# Nanobody mutations at an interface with N-alpha-acetyltransferase 50

Target, N-alpha-acetyltransferase 50: MKGSRIELGDVTPHNIKQLKRLNQVIFPVSYNDKFYKDVLEVGELAKLAYFNDIAVGAVCCRVDHSQNQKRLYIMTLGCLAPYRRLGIGTKMLNHVLNICEKDGTFDNIY

Starting nanobody (numbered sequentially, not by an antibody scheme): EVQLVESGGGVVQPGGSLRLSCAASGFTSDTPRDSWVRQAPGKGPEWVSSIFDLADVDLYADSVKGRFTISRDNSKNTLYLQMNSLRPEDTALYYCAKEEGGDEPKFYSSQGTLVTVSS

Modelled complex:
């Protein structure tokens, strides 16, 4: 396959159930309705990852104000097992790092 | 019962290397992220590195990037931190942390192993 077919997309009320289904398959624990409500509030700090138009991964972050610092906390970052090692995780991670760099107000990312 | 047992700390000269290990037991499944955290004398905790095994990516604090490498051996359920080019400011209690995730995330941390970098 020549060229990247990895695309990141917004998390919206229309696709939040797709995110929930992905997280249920990817991660060994479940996340409650508050988690997903909060995910809808973080804008570009939550993304779905698509491989050839199929949703295969996601990143979900929150902004944490602890230790008198503004910090980005990466709550979940993962993709379906058959789609790992294709650069999808890296693309999701680089996206949130770029957002924080452009914002310029974060003290830390973890 | 969940247990985290770390090892590999000690005294090393500047420019030296150490490899820390954190053996985990009692977990029923992989955790979404595993981390190393350090605490220097008289200072608060400082996050060092995390591995997101379910996304095949690693993240490092700027202060250790290029010198430290996090890795995981799933067959041994063991987390590693390879520390190269050590500096006196790397002197700290190093401990591993595992997060089970969920709506009320459960955080487990080891007791820590002391790393002292001095001539």
């Amino acid at each position: 396959m020549k060229g990247s077919r990895i695309e990141l997309g917004d998390v919206t009320p229309h696709n939040i159930k797709q995110l929930k289904r992905l997280n249920q398959v990817i991660f060994p624990v479940s996340y409650n309705d508050k988690f997903y409500k909060d995910v809808l509030e973080v804008g570009e700090l939550a993304k779905l990852a698509y491989f050839n138009d199929i949703a295969v991964g996601a990143v979900c972050c929150r902004v944490d104000h602890s230790q008198n610092q503004k910090r980005l906390y990466i709550m979940t970052l993962g993709c379906l097992a058959p789609y790992r090692r294709l650069g999808i995780g890296t693309k999701m991670l680089n996206h949130v790092l770029n957002i924080c760099e452009k914002d310029g107000t974060f003290d830390n990312i973890y | 019962e969940v247990q985290l047992v770390e090892s590999g700390g000690g005294v090393v000269q500047p420019g030296g290397s150490l490899r820390l290990s954190c053996a985990a037991s009692g977990f029923t499944s992989d955790t979404p992220r595993d981390s190393w955290v350090r605490q220097a004398p008289g200072k608060g905790p400082e996050w060092v590195s995390s591995i997101f095994d379910l996304a095949d990516v690693d993240l490092y604090a700027d202060s250790v990037k290029g010198r430290f490498t996090i890795s995981r051996d799933n067959s041994k359920n063991t987390l590693y931190l390879q520390m190269n080019s050590l500096r006196p400011e790397d002197t700290a209690l190093y401990y591993c942390a595992k997060e089970e995730g969920g709506d009320e995330p459960k955080f487990y941390s080891s007791q820590g192993t002391l790393v002292t970098v001095s001539s």

All structures and binding outcomes here were predicted, with no experimental measurements behind them.

## Arg33Val

Arg33Val was predicted to be strongly unfavorable for binding. Nanobody Arg33 had hydrogen-bonded to the backbone of target Ile74 and Tyr110, which a valine side chain cannot do, and the variant could not be placed reliably. The starting design remained the current lead.

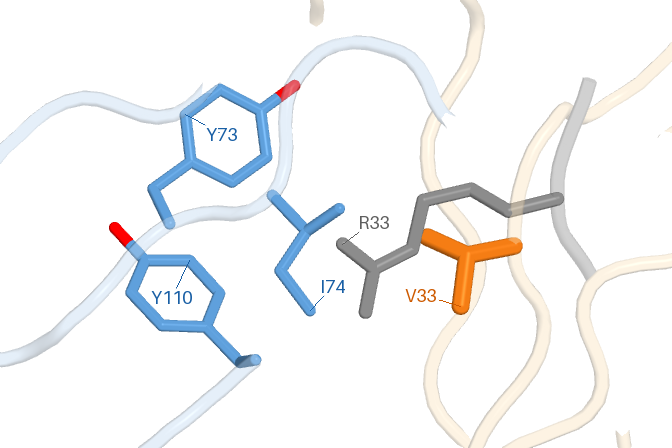
Arg33Val near target Tyr73, Ile74 and Tyr110, with the old side chain in gray, the new one in orange and target residues in blue. The close-ups each come from a single predicted structure, whose polar contacts are dashed; some don't hold up in repeat predictions, and the text doesn't count them.

## Asp103Asn

With Asp103Asn applied, predicted binding was enhanced. The aspartate had only rested against target Asn32, whereas asparagine also contacted Tyr31 and hydrogen-bonded to the backbone of Ser30 and Asn32. An amide can donate hydrogen bonds, which may suit this target loop better than a carboxylate. The variant became the current lead.

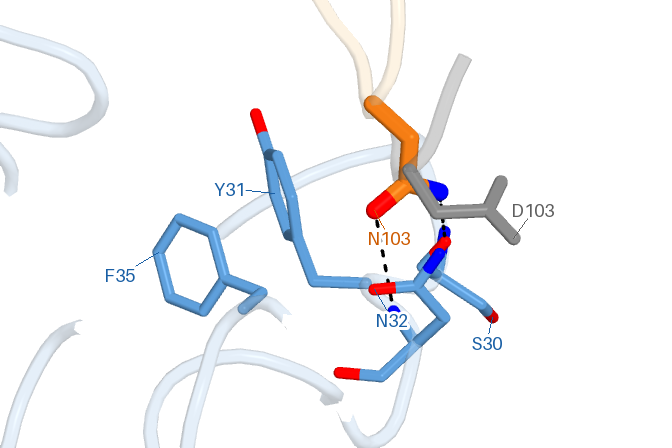
Asp103Asn beside target Ser30, Tyr31 and Asn32.

## Asp53Trp

The Asp53Trp variant's modelled binding paralleled that of the current lead. The aspartate had only grazed target Arg84, and the much larger tryptophan found no lasting partner. The mutation was not kept.

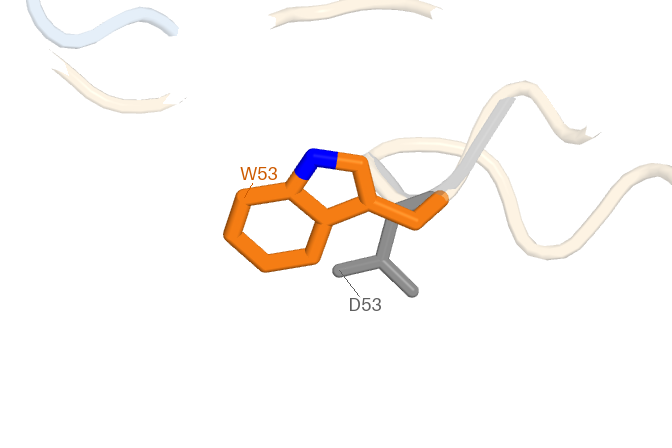
Asp53Trp, with no target residue close enough to be drawn.

## Gly101Pro

Benchmarked against the current lead, the Gly101Pro variant ranked higher for predicted binding. Glycine had scarcely reached target Val29, while the proline ring packed against it. Added nonpolar contact, a stiffer nanobody loop or both may have helped. Pro101 was carried forward alongside Asn103.

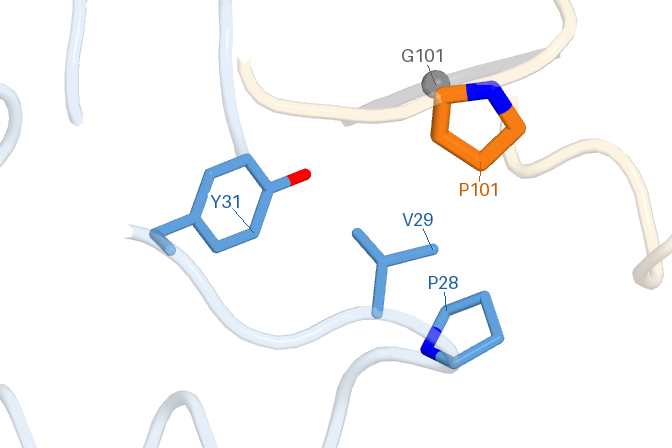
Gly101Pro near target Pro28, Val29 and Tyr31.

## Ala55Ser

The Ala55Ser variant's engagement with the target was predicted to weaken. Alanine had lain against target Leu77. Serine kept that contact, hydrogen-bonded to the Leu77 backbone and touched Gly78, so the contacts did not explain the decline. Alanine was retained.

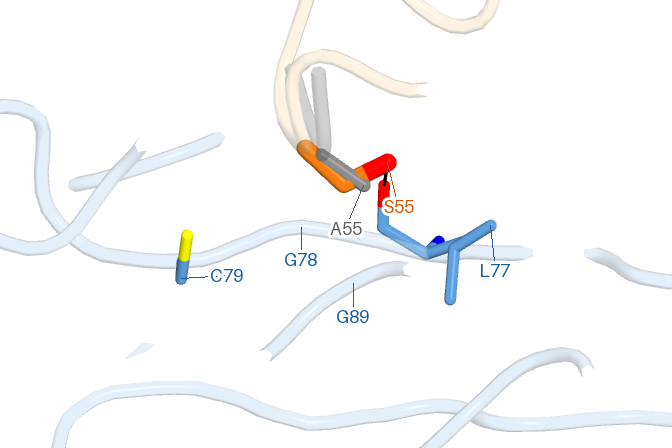
Ala55Ser beside target Leu77, Gly78 and Cys79.

## Asp56Tyr

Asp56Tyr was computed to be neutral for binding. Both side chains leaned on target Arg85, and tyrosine added a hydrogen bond to it. That bond may merely have offset the loss of a negative charge near the arginine. The current lead was unchanged.

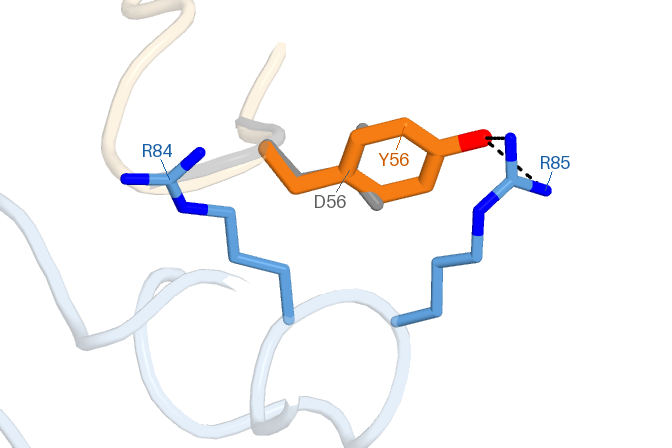
Asp56Tyr next to target Arg84 and Arg85.

## Leu54Gly

With Leu54Gly applied, modelled binding was reduced. The nanobody backbone still hydrogen-bonded to target Cys79 and Arg84, but leucine's packing against target Ile26 and Phe27 disappeared. Covering this hydrophobic patch therefore appeared to matter, and leucine stayed.

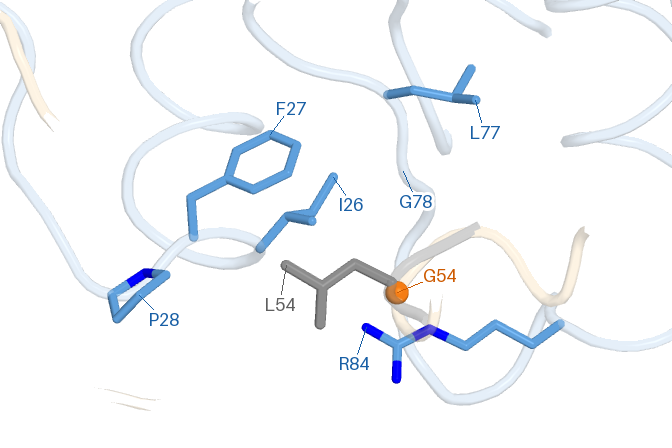
Leu54Gly near target Ile26, Phe27 and Arg84.

## Arg33Met, Leu59Thr and Asn103Ile

The variant combining Arg33Met, Leu59Thr and Asn103Ile fell far below the current lead in predicted binding. No dependable bound arrangement emerged. The mutations removed the side chains that had bonded to the target backbone at Ile74 and Tyr110 (nanobody Arg33) and at Ser30 and Asn32 (nanobody Asn103), and shortened the one touching target Leu93. Losing Arg33 might have sufficed, given Arg33Val, but the effects were not separated. All three were dropped.

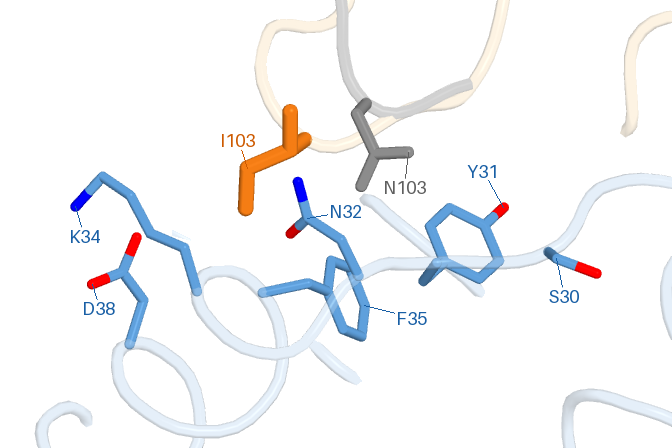
Asn103Ile near target Ser30, Tyr31, Asn32 and Phe35.

## Leu59Lys

Compared with the current lead, the Leu59Lys variant ranked about equally for computed binding. Lysine contacted target Leu93 as leucine had, plausibly through the hydrocarbon part of its side chain. It was not adopted.

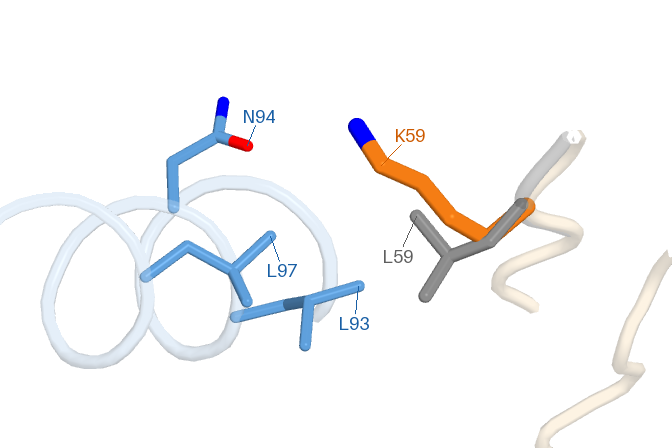
Leu59Lys beside target Leu93, Asn94 and Leu97.

## Asp30Glu

The Asp30Glu variant's engagement was expected to remain steady. Lengthening the acidic side chain left its contact with target Pro28 marginal, and aspartate was kept.

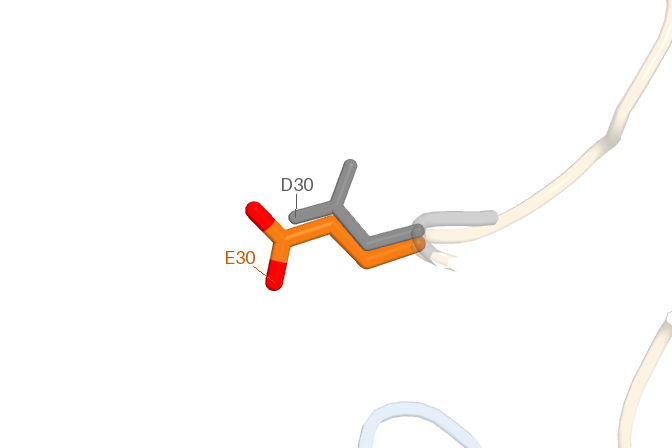
Asp30Glu, with no target residue near enough to show.

## Asp30Leu

Asp30Leu was neutral for predicted binding. Leucine, like aspartate, only brushed target Pro28, suggesting that neither charge nor hydrophobicity counted for much at this peripheral position. The current lead stood.

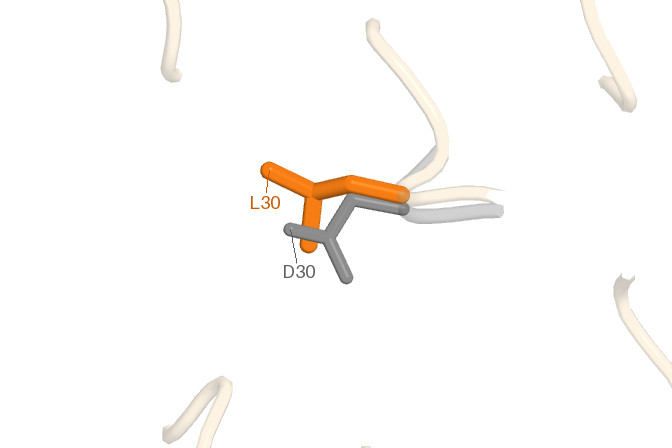
Asp30Leu, with no target residue within drawing distance.

## Ser29Phe, Leu54His and Phe107Asp

With Ser29Phe, Leu54His and Phe107Asp applied together, predicted binding was greatly enhanced. His54 preserved leucine's packing against target Ile26 and Phe27, along with the backbone hydrogen bonds to target Cys79 and Arg84. The other two positions lost steady contact: Ser29 had touched target Pro28, and Phe107 had lain against target Tyr73 and Tyr110.

The nanobody also shifted on the target. Its Pro32 now met target Phe27 and Val29, and its Asp30 met Pro28, while its Asp56, Leu59 and Pro101 lost their packing against target Arg85, Leu93 and Val29, respectively. The new seating may have underlain the gain, but no single mutation could be credited. All three entered the current lead.

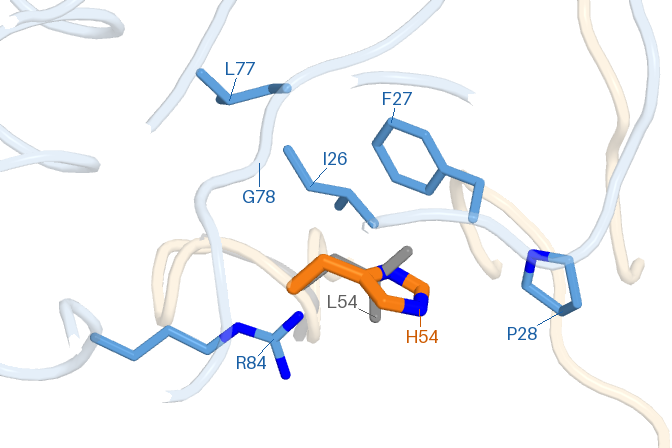
Leu54His near target Ile26, Phe27 and Arg84.

## Pro101Ala

The Pro101Ala variant's computed binding matched that of the current lead. In the shifted pose, proline had packed against target Tyr73 and Met75, and alanine did likewise. A backbone hydrogen bond to target Tyr31 passed from nanobody residue 101 to Glu100. Nanobody Gly102 gained a bond to target Arg62, while Asn103 lost its hold on target Ser30 and Tyr31. These exchanges apparently balanced, and proline was retained.

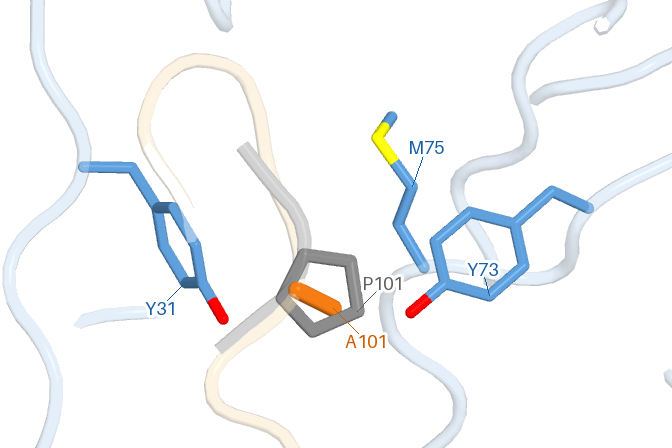
Pro101Ala among target Tyr31, Tyr73 and Met75.

## Glu99Ile

Set against the current lead, the Glu99Ile variant ranked far lower for predicted binding. Either residue only skimmed target Tyr73, so direct contact did not account for the drop. Elsewhere, nanobody Glu100 left target Val29, and the backbones of nanobody Pro45 and Pro101 lost hydrogen bonds to target Gln67 and Tyr31, respectively. Glu99 may have supported the shape of its loop, and it was kept.

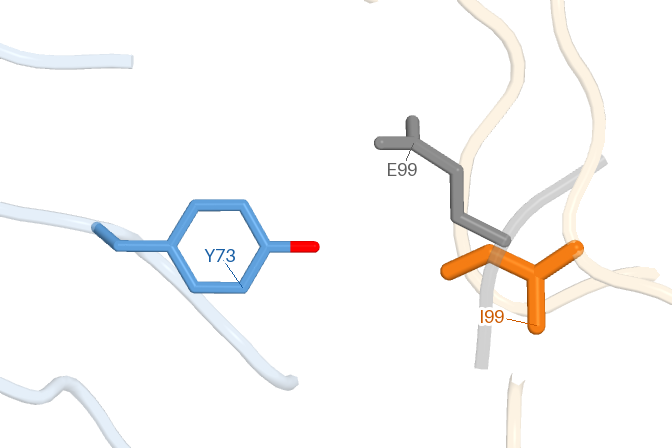
Glu99Ile near target Tyr73.

## His54Phe

The His54Phe variant's modelled engagement faded. Phenylalanine kept histidine's packing and backbone bonds and added packing against target Pro28 and Arg84, so lost contacts were not the explanation. A larger, wholly nonpolar ring may have been less suitable where a hydrophobic patch borders an arginine. Histidine remained.

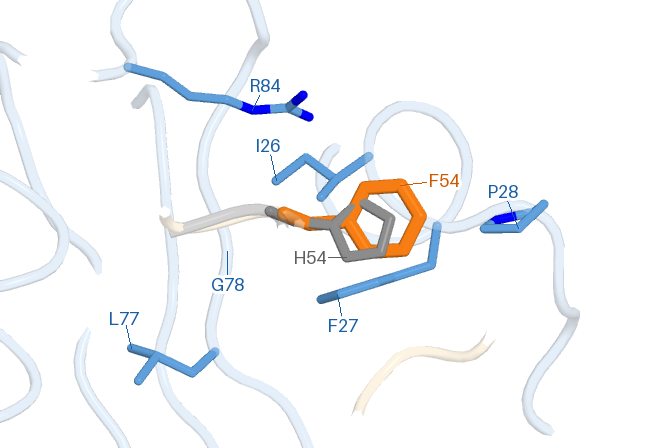
His54Phe beside target Ile26, Phe27, Pro28 and Arg84.

## Ala55Ser in the shifted pose

Tested in the newer background, Ala55Ser was predicted to be neutral for binding. Both residues contacted target Leu77 and Gly78, and serine again hydrogen-bonded to the Leu77 backbone. That bond brought no benefit in either background, perhaps because stripping water from a hydroxyl carries a cost. Alanine stayed.

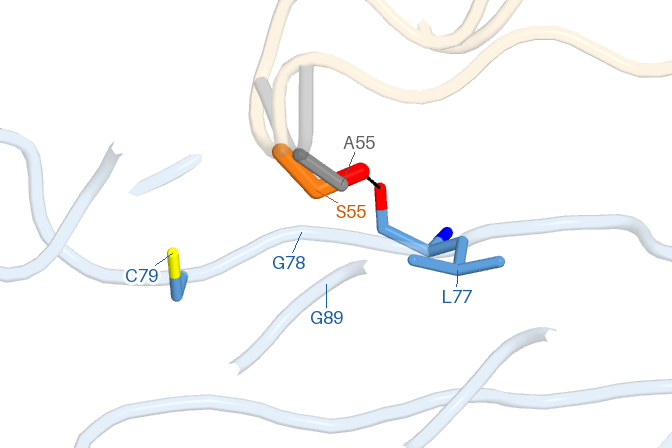
Ala55Ser near target Leu77, Gly78 and Gly89.

## Gly102Ile

With Gly102Ile applied, computed binding was maintained. Glycine had made glancing contact with target Tyr31, Phe35, Arg62 and Met75, whereas isoleucine settled against Tyr31. In a possible trade-off, nanobody Pro101 lost its backbone bond to that tyrosine and Pro32 lost contact with target Val29. The mutation was not carried forward.

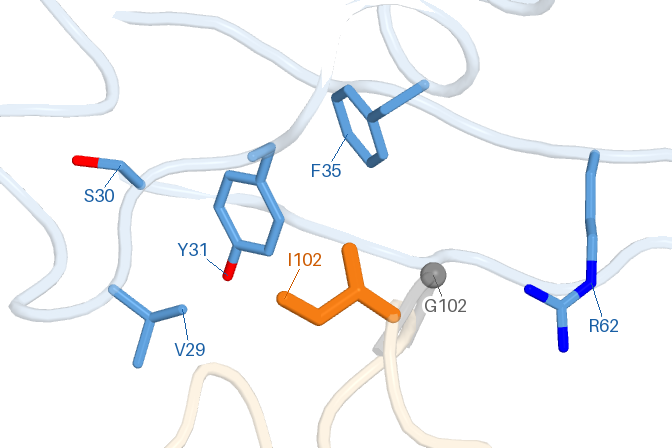
Gly102Ile near target Tyr31, Phe35 and Arg62.

## Arg33Glu

The Arg33Glu variant greatly underperformed the current lead in predicted binding. Arginine had lain against target Tyr73 while bonding to the backbone of Ile74 and Tyr110. Glutamate is shorter, oppositely charged and unable to donate such bonds, which plausibly explained why no trustworthy pose was found. Arginine was retained.

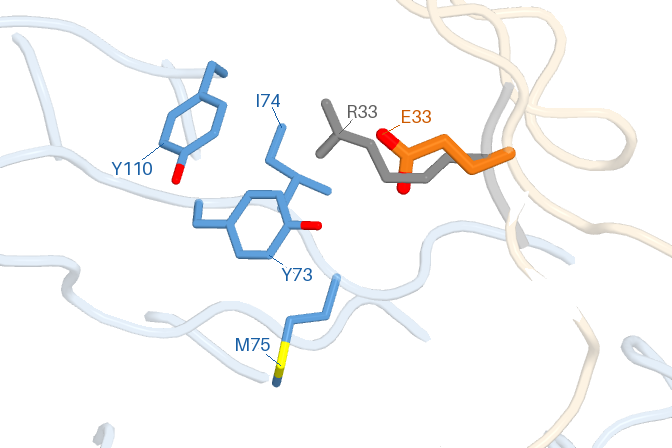
Arg33Glu, with the variant laid onto the earlier design's pose, near target Tyr73, Ile74 and Tyr110.

## Pro101Trp

Benchmarked against the current lead, the Pro101Trp variant ranked far lower for modelled binding. Tryptophan touched target Val29 but gave up proline's packing against target Tyr73 and Met75 and its backbone bond to Tyr31. Since alanine had been tolerated, the indole was probably too bulky for this site. Proline was kept.

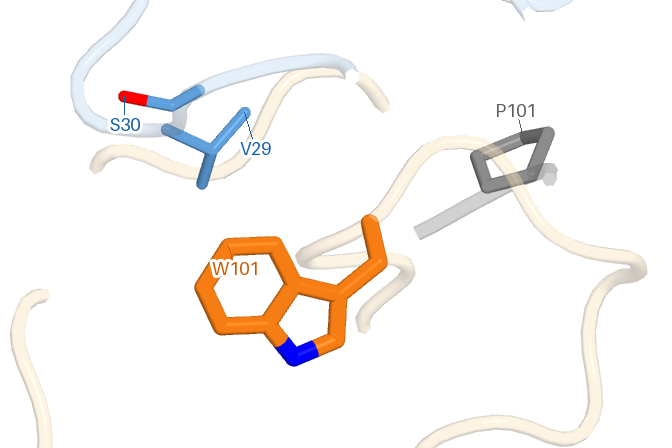
Pro101Trp, with the old nanobody laid onto the new pose, near target Val29 and Ser30.

## Final design and target preferences

The best design carried Ser29Phe, Leu54His, Gly101Pro, Asp103Asn and Phe107Asp. Its predicted binding far exceeded that of the starting nanobody, and its interface was modelled with confidence.

Final nanobody: EVQLVESGGGVVQPGGSLRLSCAASGFTFDTPRDSWVRQAPGKGPEWVSSIFDHADVDLYADSVKGRFTISRDNSKNTLYLQMNSLRPEDTALYYCAKEEPGNEPKDYSSQGTLVTVSS

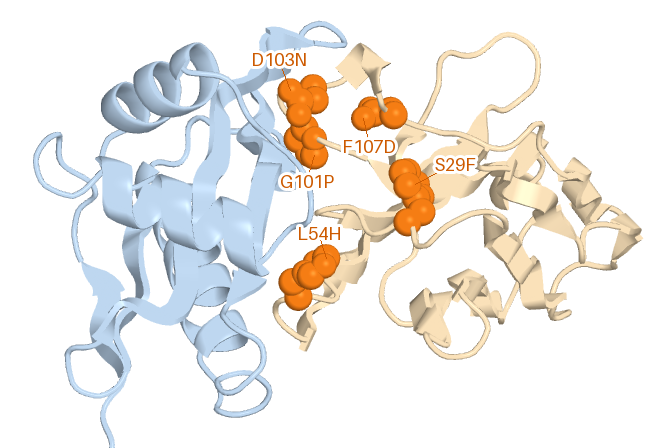
The final complex, with the target in pale blue, the nanobody in pale orange and side chains that differ from the start as orange spheres.

The predictions most consistently favored arginine at nanobody position 33, bonded to the backbone of target Ile74 and Tyr110. They preferred asparagine to aspartate at 103, beside target Ser30 and Tyr31, and a compact proline or alanine at 101, against target Tyr73 and Met75. At 54 they favored a medium-sized side chain, histidine or leucine, covering target Ile26 and Phe27. His54, Phe29 and Asp107 were shown to improve the predicted binding only as a set.

Nanobody Trp47, Phe52 and Val57 supplied hydrophobic contact with target residues including Tyr110, Ile74, Leu77 and Leu93, although they were never varied. Nanobody Asp56 and Glu104 formed salt bridges with target Arg85 and Arg62, respectively. Nanobody positions 30, 53, 56, 59 and 102 tolerated the single mutations tried, without gain.

The predictions argued against replacing nanobody Arg33, and against isoleucine at 99, tryptophan at 101, and glycine or phenylalanine at 54. Serine at 55 was neutral at best. An extra hydrogen bond or a broader contact did not by itself ensure better predicted binding.